Side-chain changes in a minibinder against a DUF5615 domain-containing protein

The starting design was a helical minibinder of 75 residues that laid its second helix across its target, a DUF5615 domain-containing protein, with support from its third and fourth helices and the adjoining loops. All structures and binding outcomes here were predicted computationally, and none was measured in an experiment.

Target sequence: MKILIDMNLSIEWVNIFEQHGWHAVHWQEIGDPRASDYTIMDWALANNYVVFTRDLNFGMFLATTRAQGPSVIQVRRPNTLPHNFEDWFVEILHQHEAALERGALLTVDGDRARMRLLPFPAGGL

Starting binder sequence: HNSSFEEELEGLDAEEEERLLFEAFMRFLDLIEEVDSEEIDAYLRSIDFFNMSNKERIEFLREAERRIEEYKRRQ

Computed backbone of the complex, before any changes:
């Protein structure tokens, strides 16, 4: 999968993802650093990128519009990370890669992850 | 005096605020997965979540939770 890193995450993630076999770019290499989240999402969808972000806006948009994409990896990064957070996070991404390529919202805290398939379903499914 | 809700939010440091926001968002995602309601969807579209502060987002997500639960009770 191809990963687009939002402005709220370090460009150092490009190297981390590429070391684990994923193509990655940071938004600052692509467009205006002040671009709206809508602009970033539209670009990611048009170019088949999964968005990697700390911002809740992408997940909120997916949930409220029931869009089929782009896929989003949303992380919350506490001040204290687990010793092996990167290894654990990479494993989580491998486990969910097929879903992320088809359409998913993956939410990650420092010690847990939850995957939700897109689009968000109607109630009672 | 202000509501206890506003007083709760005023006392948080930045990390606690982010944790509460994340938890409220996760509950919201679980709830919205179970709801097919134009009333709820219209409410959610009326709000400018993107431009809210973290405290405003927490308040909104808690209100959204209350509305979804009320809608479910009417069904």
């Amino acid at each position: 999968m191809k990963i687009l890193i939002d402005m709220n995450l370090s460009i150092e993630w490009v190297n981390i993802f590429e070391q684990h076999g994923w193509h990655a770019v940071h938004w600052q290499e692509i467009g205006d650093p002040r671009a709206s989240d809508y602009t970033i999402m539209d670009w990611a969808l048009a170019n088949n990128y999964v968005v990697f972000t700390r911002d809740l806006n992408f997940g909120m948009f997916l949930a409220t519009t029931r869009a089929q994409g782009p896929s989003v990896i949303q992380v919350r990064r506490p001040n204290t990370l687990p010793h092996n957070f990167e290894d654990w996070f990479v494993e989580i991404l491998h486990q969910h890669e097929a879903a992320l390529e088809r359409g998913a919202l993956l939410t990650v805290d420092g010690d847990r992850a939850r995957m939700r398939l897109l689009p968000f379903p109607a109630g009672g499914l | 005096h202000n509501s206890s809700f506003e007083e709760e939010l005023e006392g948080l440091d930045a990390e606690e605020e982010e944790r509460l926001l994340f938890e409220a968002f996760m509950r919201f995602l679980d709830l919205i997965e179970e709801v097919d309601s134009e009333e709820i969807d219209a409410y959610l579209r009326s709000i400018d979540f993107f431009n809210m502060s973290n405290k405003e987002r927490i308040e909104f997500l808690r209100e959204a939770e209350r509305r979804i639960e009320e809608y479910k009770r009417r069904q």

The binder's Phe25, Phe28, Leu29 and Ile32 covered a hydrophobic target surface that included Leu56, Met60, Leu105 and Phe120. Beside it, binder Asp30 and Glu33 formed salt bridges with target Arg114 and Arg116. This design served as the current lead until a variant improved on it.

Trial 1 introduced E15W+E33L into the binder's second helix. Glu15 had hydrogen-bonded to target Asn79, and Glu33 had paired with target Arg114 and Arg116. The variant was predicted to bind more weakly. Tryptophan kept the hydrogen bond, while leucine still lay against target Arg116 and Phe120 but could form no salt bridges. The lost charge pairing was a plausible cause, although neither change was tested alone.

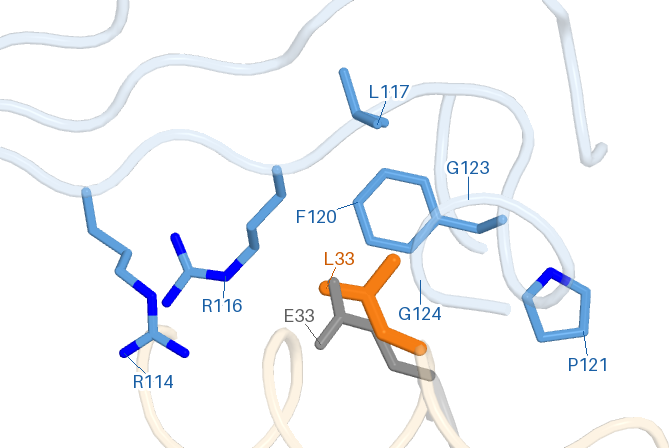
E33L near target Arg114, Arg116 and Phe120, with the old side chain gray, the new one orange and target residues blue. These views use one predicted model apiece and draw its polar contacts as dashes; a bond that most other predictions lack is treated as absent in the text.

Trial 2 made L29I+F50I. Binder Leu29 had touched target Leu105, Arg116 and Phe120, and the loop residue Phe50 had rested on target Asp37, Tyr38 and Asn57. Predicted binding weakened. Ile29 no longer reached target Leu105, Ile50 lost target Asp37, and binder Glu15 let go of target Asn79. Isoleucine branches close to the backbone, which may have fitted either site less well.

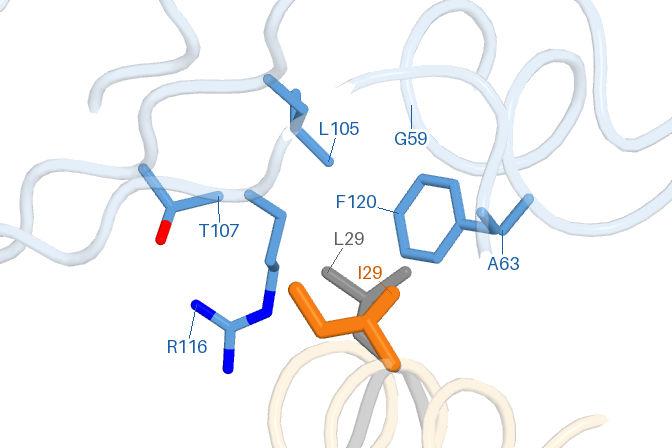
L29I beside target Leu105, Arg116 and Phe120.

In trial 3, L29G removed the binder side chain that met target Leu105, Arg116 and Phe120. This design was predicted to bind more weakly. Glycine lost the first of those contacts and only grazed the others, probably leaving a hydrophobic gap and making the helix less stable.

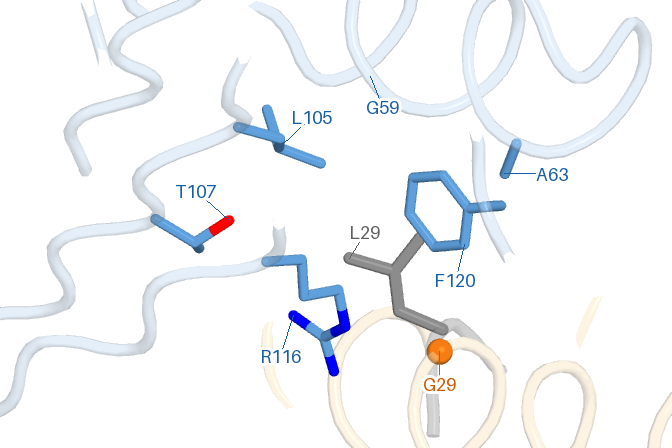
L29G with target Leu105, Arg116 and Phe120 around it.

Trial 4, F28Y, added a hydroxyl to a second-helix ring that lay on target Met60. The computed result was weaker binding. Tyrosine kept that contact and hydrogen-bonded to target Thr64, but binder Leu44 lost its hold on the same threonine. The new bond may not have repaid the cost of burying a polar group and disturbing that packing.

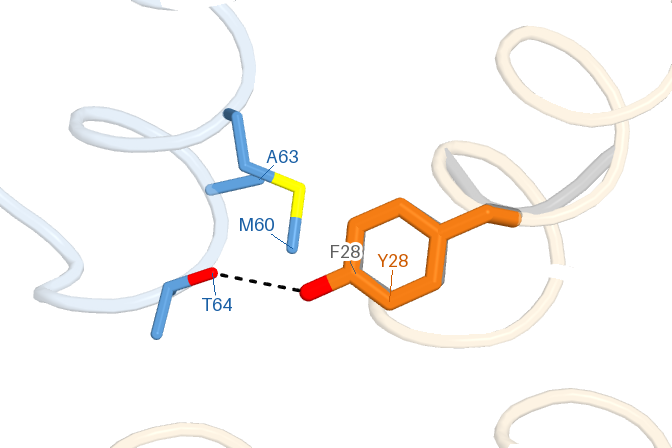
F28Y next to target Met60, Ala63 and Thr64.

Trial 5, E23D, shortened a binder acid that paired with target Arg112 while sitting near the like-charged target Asp109. Predicted binding was essentially unchanged. Aspartate preserved both the attraction and the repulsion, which probably explained the tie.

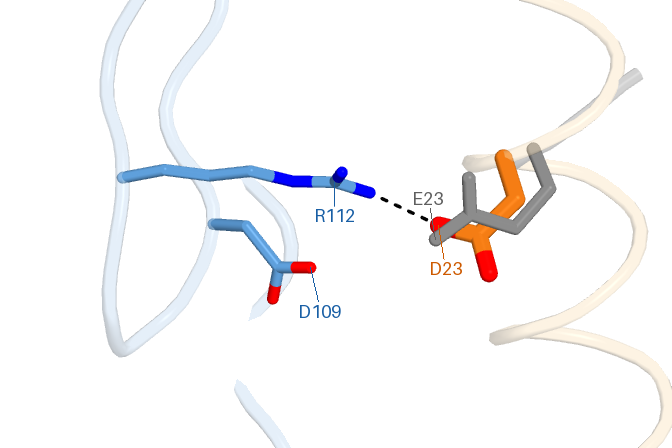
E23D near target Asp109 and Arg112.

Trial 6 combined F25Q+D36N. Binder Phe25 had contacted target Leu56, Gly59, Met60 and Gln74, and Asp36, in a loop, had touched target Ala122. The pair was predicted to bind about as tightly as the current lead. Gln25 stayed against target Leu56 and Met60 and hydrogen-bonded to target Gln74, whereas Asn36 found no lasting partner. The polar bond may have compensated for the missing ring.

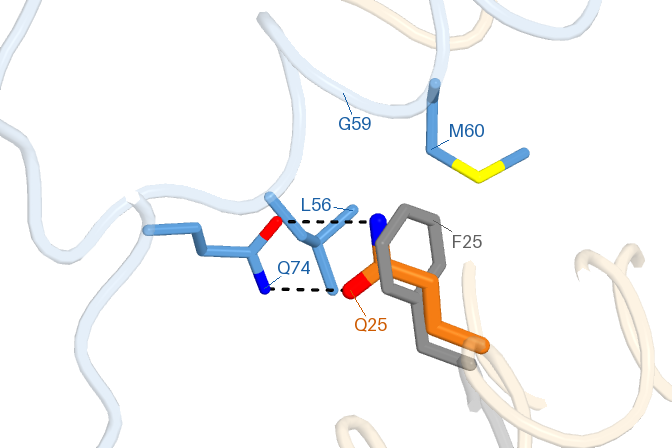
F25Q among target Leu56, Gly59, Met60 and Gln74.

Trial 7, E23Q+F50M, replaced the binder acid paired with target Arg112 and the ring on target Asp37, Tyr38 and Asn57. Modelled binding stayed about the same. Methionine retained all three contacts, and Gln23 disengaged from the target. Losing the salt bridge may have been offset by relief of the repulsion from target Asp109.

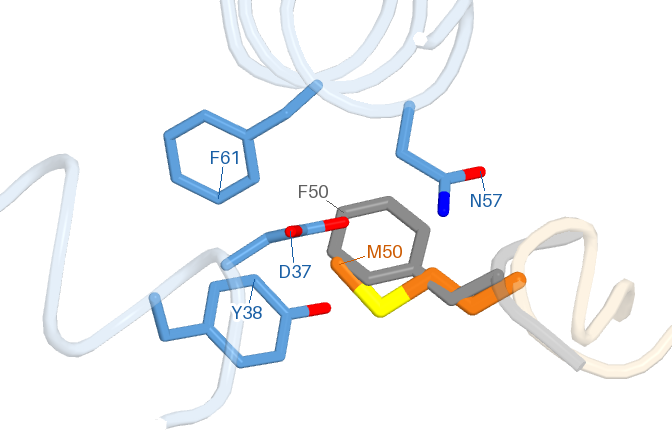
F50M beside target Asp37, Tyr38 and Asn57.

Trial 8 made F22N, where the binder's ring had leaned on target Arg76 and Asp109. Little changed in predicted affinity. Asparagine still touched the arginine and hydrogen-bonded to the aspartate, suggesting that this charged patch did not require an aromatic partner.

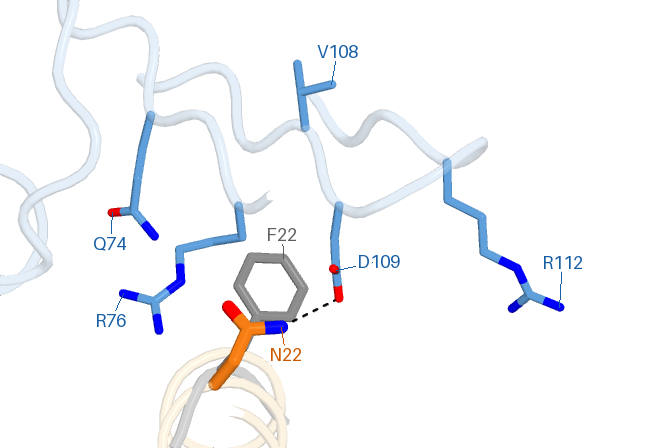
F22N facing target Arg76 and Asp109.

Trial 9 applied F25Q+F50P, again to the starting design. Binder Phe25 had covered target Leu56, Gly59, Met60 and Gln74, and Phe50 had covered target Asp37, Tyr38 and Asn57. This variant was predicted to bind more tightly and became the current lead. Gln25 hydrogen-bonded to both target Gln74 and the backbone of target Leu56, Pro50 touched only target Asn57, and binder Leu61 reached target Met60. Proline may have stiffened its loop in a useful shape. Because F25Q had brought no gain alongside D36N, the proline or the pairing probably mattered, but neither change was isolated.

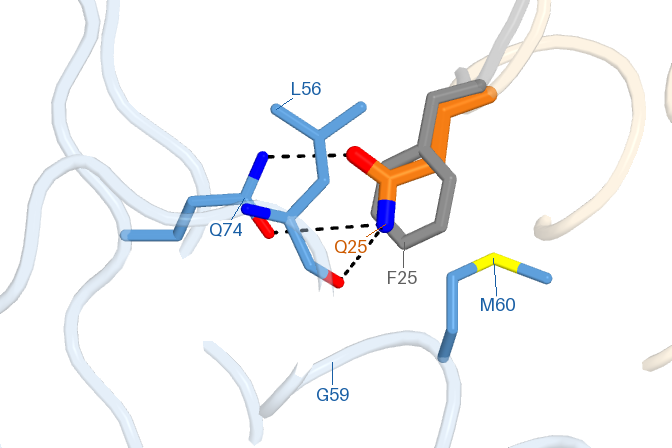
F25Q with target Leu56, Met60 and Gln74.

Trial 10, I32F, enlarged a residue late in the binder's second helix that, in the current lead, touched target Arg66 and Phe120. Tighter binding was predicted, and the change was carried forward with F25Q+F50P. Phenylalanine kept both contacts and added target Ala63, while binder Met26 and Glu33 gained backbone hydrogen bonds with target Arg116 and Ala122, respectively. Although Gln25 lost its bond to the target backbone, the larger ring probably filled this part of the interface better.

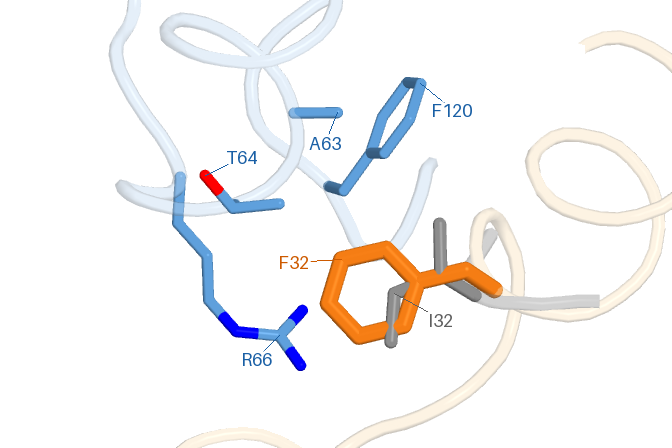
I32F amid target Ala63, Arg66 and Phe120.

Trial 11 tested E34M+K72M. Binder Glu34 had only brushed target Pro121, and Lys72, in the fourth helix, had made no persistent contact. The variant was expected to bind much like the current lead. Neither methionine added a contact, presumably because both lay outside the main interface.

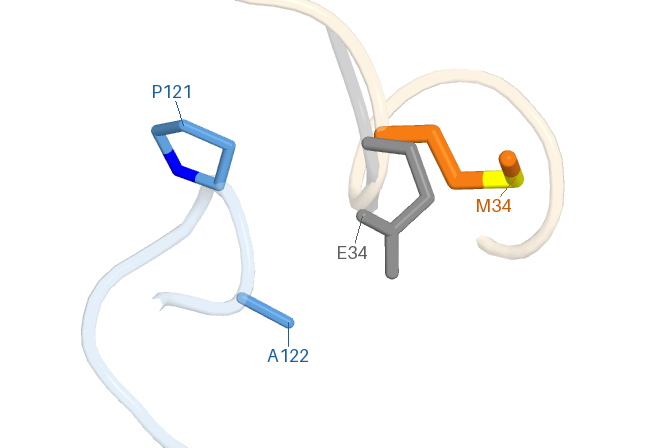
E34M near target Pro121 and Ala122.

Trial 12, L44A, trimmed the binder's third-helix leucine that rested on target Thr64. The trimmed design was predicted to bind more weakly. Alanine still touched the threonine, but binder Phe32 lost target Phe120, and Glu33 lost its backbone bond to target Ala122. Leucine's bulk may therefore have supported the neighbouring interface.

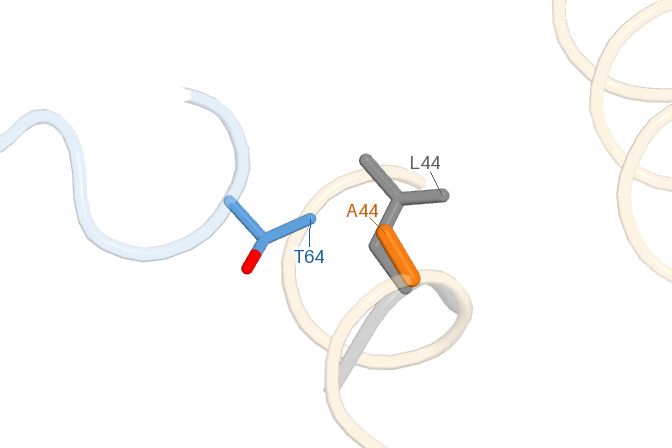
L44A opposite target Thr64.

In trial 13, R19A removed a long binder side chain that lay along target Arg76. Computed binding held roughly steady. Alanine made only glancing contact, so the packing between two positively charged residues had probably offered little net benefit.

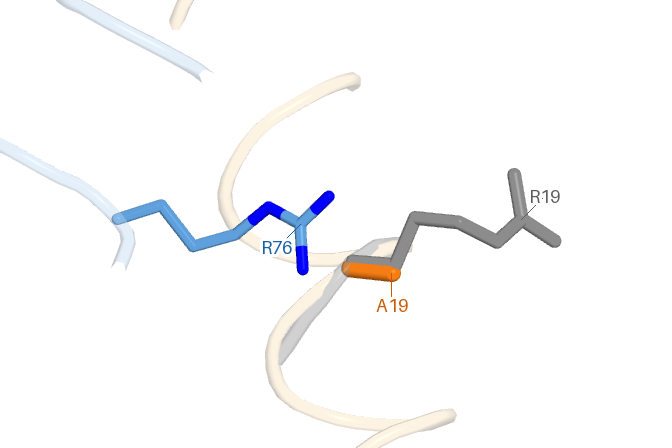
R19A beside target Arg76.

Trial 14 made E34M+R57K. Binder Glu34 had skimmed target Pro121, and Arg57, in the fourth helix, had hydrogen-bonded to target Asn57. No clear difference in binding was predicted. Lysine kept the hydrogen bond, apparently serving as an adequate donor, and methionine only brushed target Pro121 and Ala122.

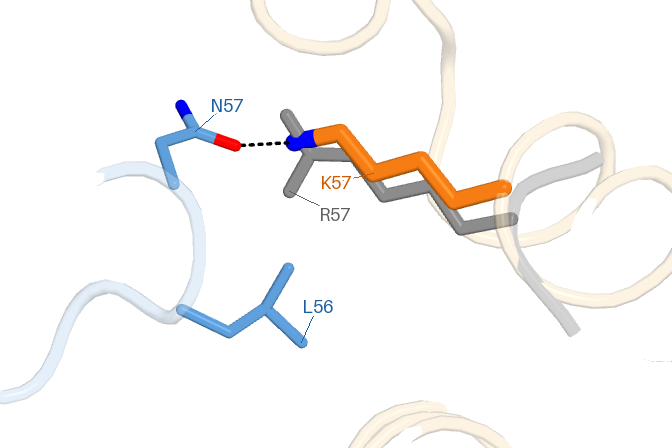
R57K near target Leu56 and Asn57.

Trial 15, L21A+M26E, altered binder residues that touched target Leu56 and Thr107, respectively. Predicted affinity remained close to that of the current lead. Ala21 nearly lost its contact, while Glu26 gained a hydrogen bond to target Thr107 and a salt bridge with target Arg116. The gains and losses may have cancelled, or each may have been small.

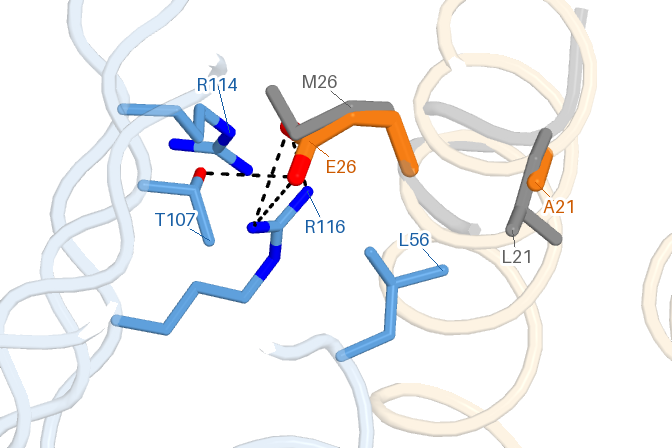
L21A+M26E with target Leu56, Thr107, Arg114 and Arg116.

Trial 16 combined E34M+L44A, changing the binder acid near target Pro121 and the leucine on target Thr64. The combination was predicted to bind more weakly. Met34 had no stable contact, Ala44 stayed on the threonine, and binder Glu33 again lost its bond to target Ala122. L44A was the likelier cause, having weakened predicted binding by itself.

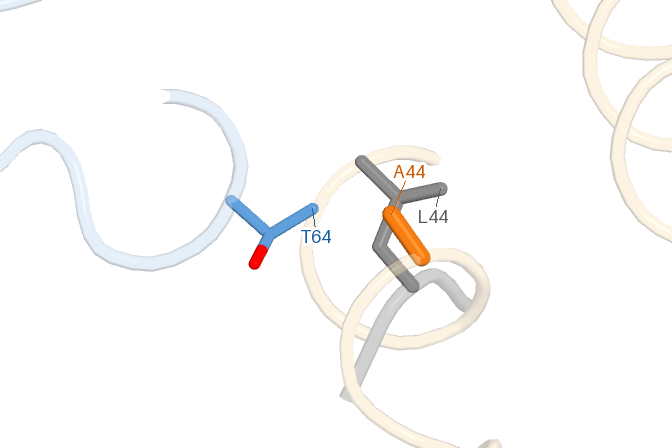
L44A next to target Thr64.

Trial 17 tested L21A+L29F. Binder Leu21 had touched target Leu56, and Leu29 had met target Leu105, Arg116 and Phe120. Binding was predicted to be about equally tight. Phe29 kept those three partners and added target Gly59 and Ala63, while Ala21 largely withdrew. Position 29 seemed to accommodate a ring, though any benefit could have been masked by the alanine.

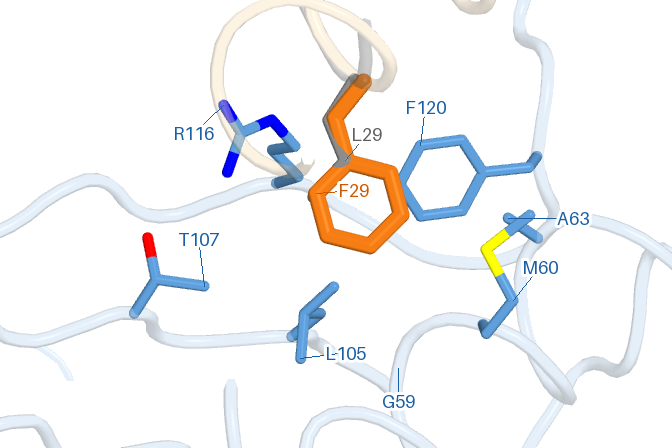
L29F among target Gly59, Ala63, Leu105, Arg116 and Phe120.

The best design overall carried F25Q+I32F+F50P. It was predicted to bind more tightly than the starting design, and its interface was modelled with confidence.

Final binder sequence: HNSSFEEELEGLDAEEEERLLFEAQMRFLDLFEEVDSEEIDAYLRSIDFPNMSNKERIEFLREAERRIEEYKRRQ

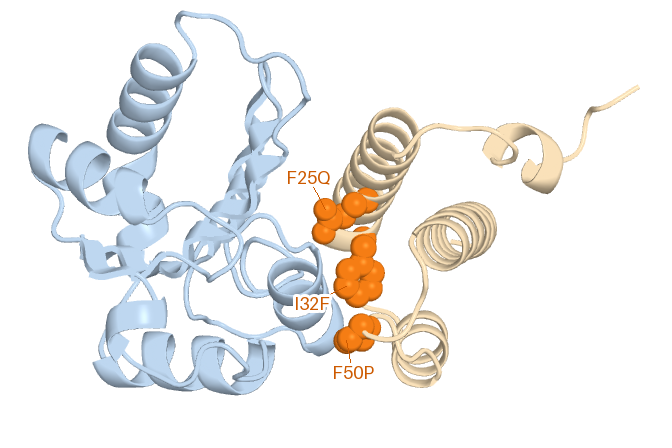
The whole final complex, with the target pale blue, the binder pale orange and the side chains that differ from the start as orange spheres.

Against this target, the predictions favored a binder helix with a substantial hydrophobic face: Phe28 on target Met60, leucine or possibly phenylalanine at position 29 reaching target Leu105, and Phe32 spanning target Ala63, Arg66 and Phe120. Binder Leu44 appeared to support that face from target Thr64. The best design also retained Asp30 and Glu33 against target Arg114 and Arg116, and combined a hydrogen-bonding Gln25 with Pro50 in the loop. Binder positions 19, 22 and 23 tolerated the substitutions tried, as did 21, 26, 34, 36, 57 and 72 within paired changes. The predictions argued against glycine at 29, alanine at 44 and tyrosine at 28 and, less directly, against isoleucine at 29 or 50 and removal of the acid at 33.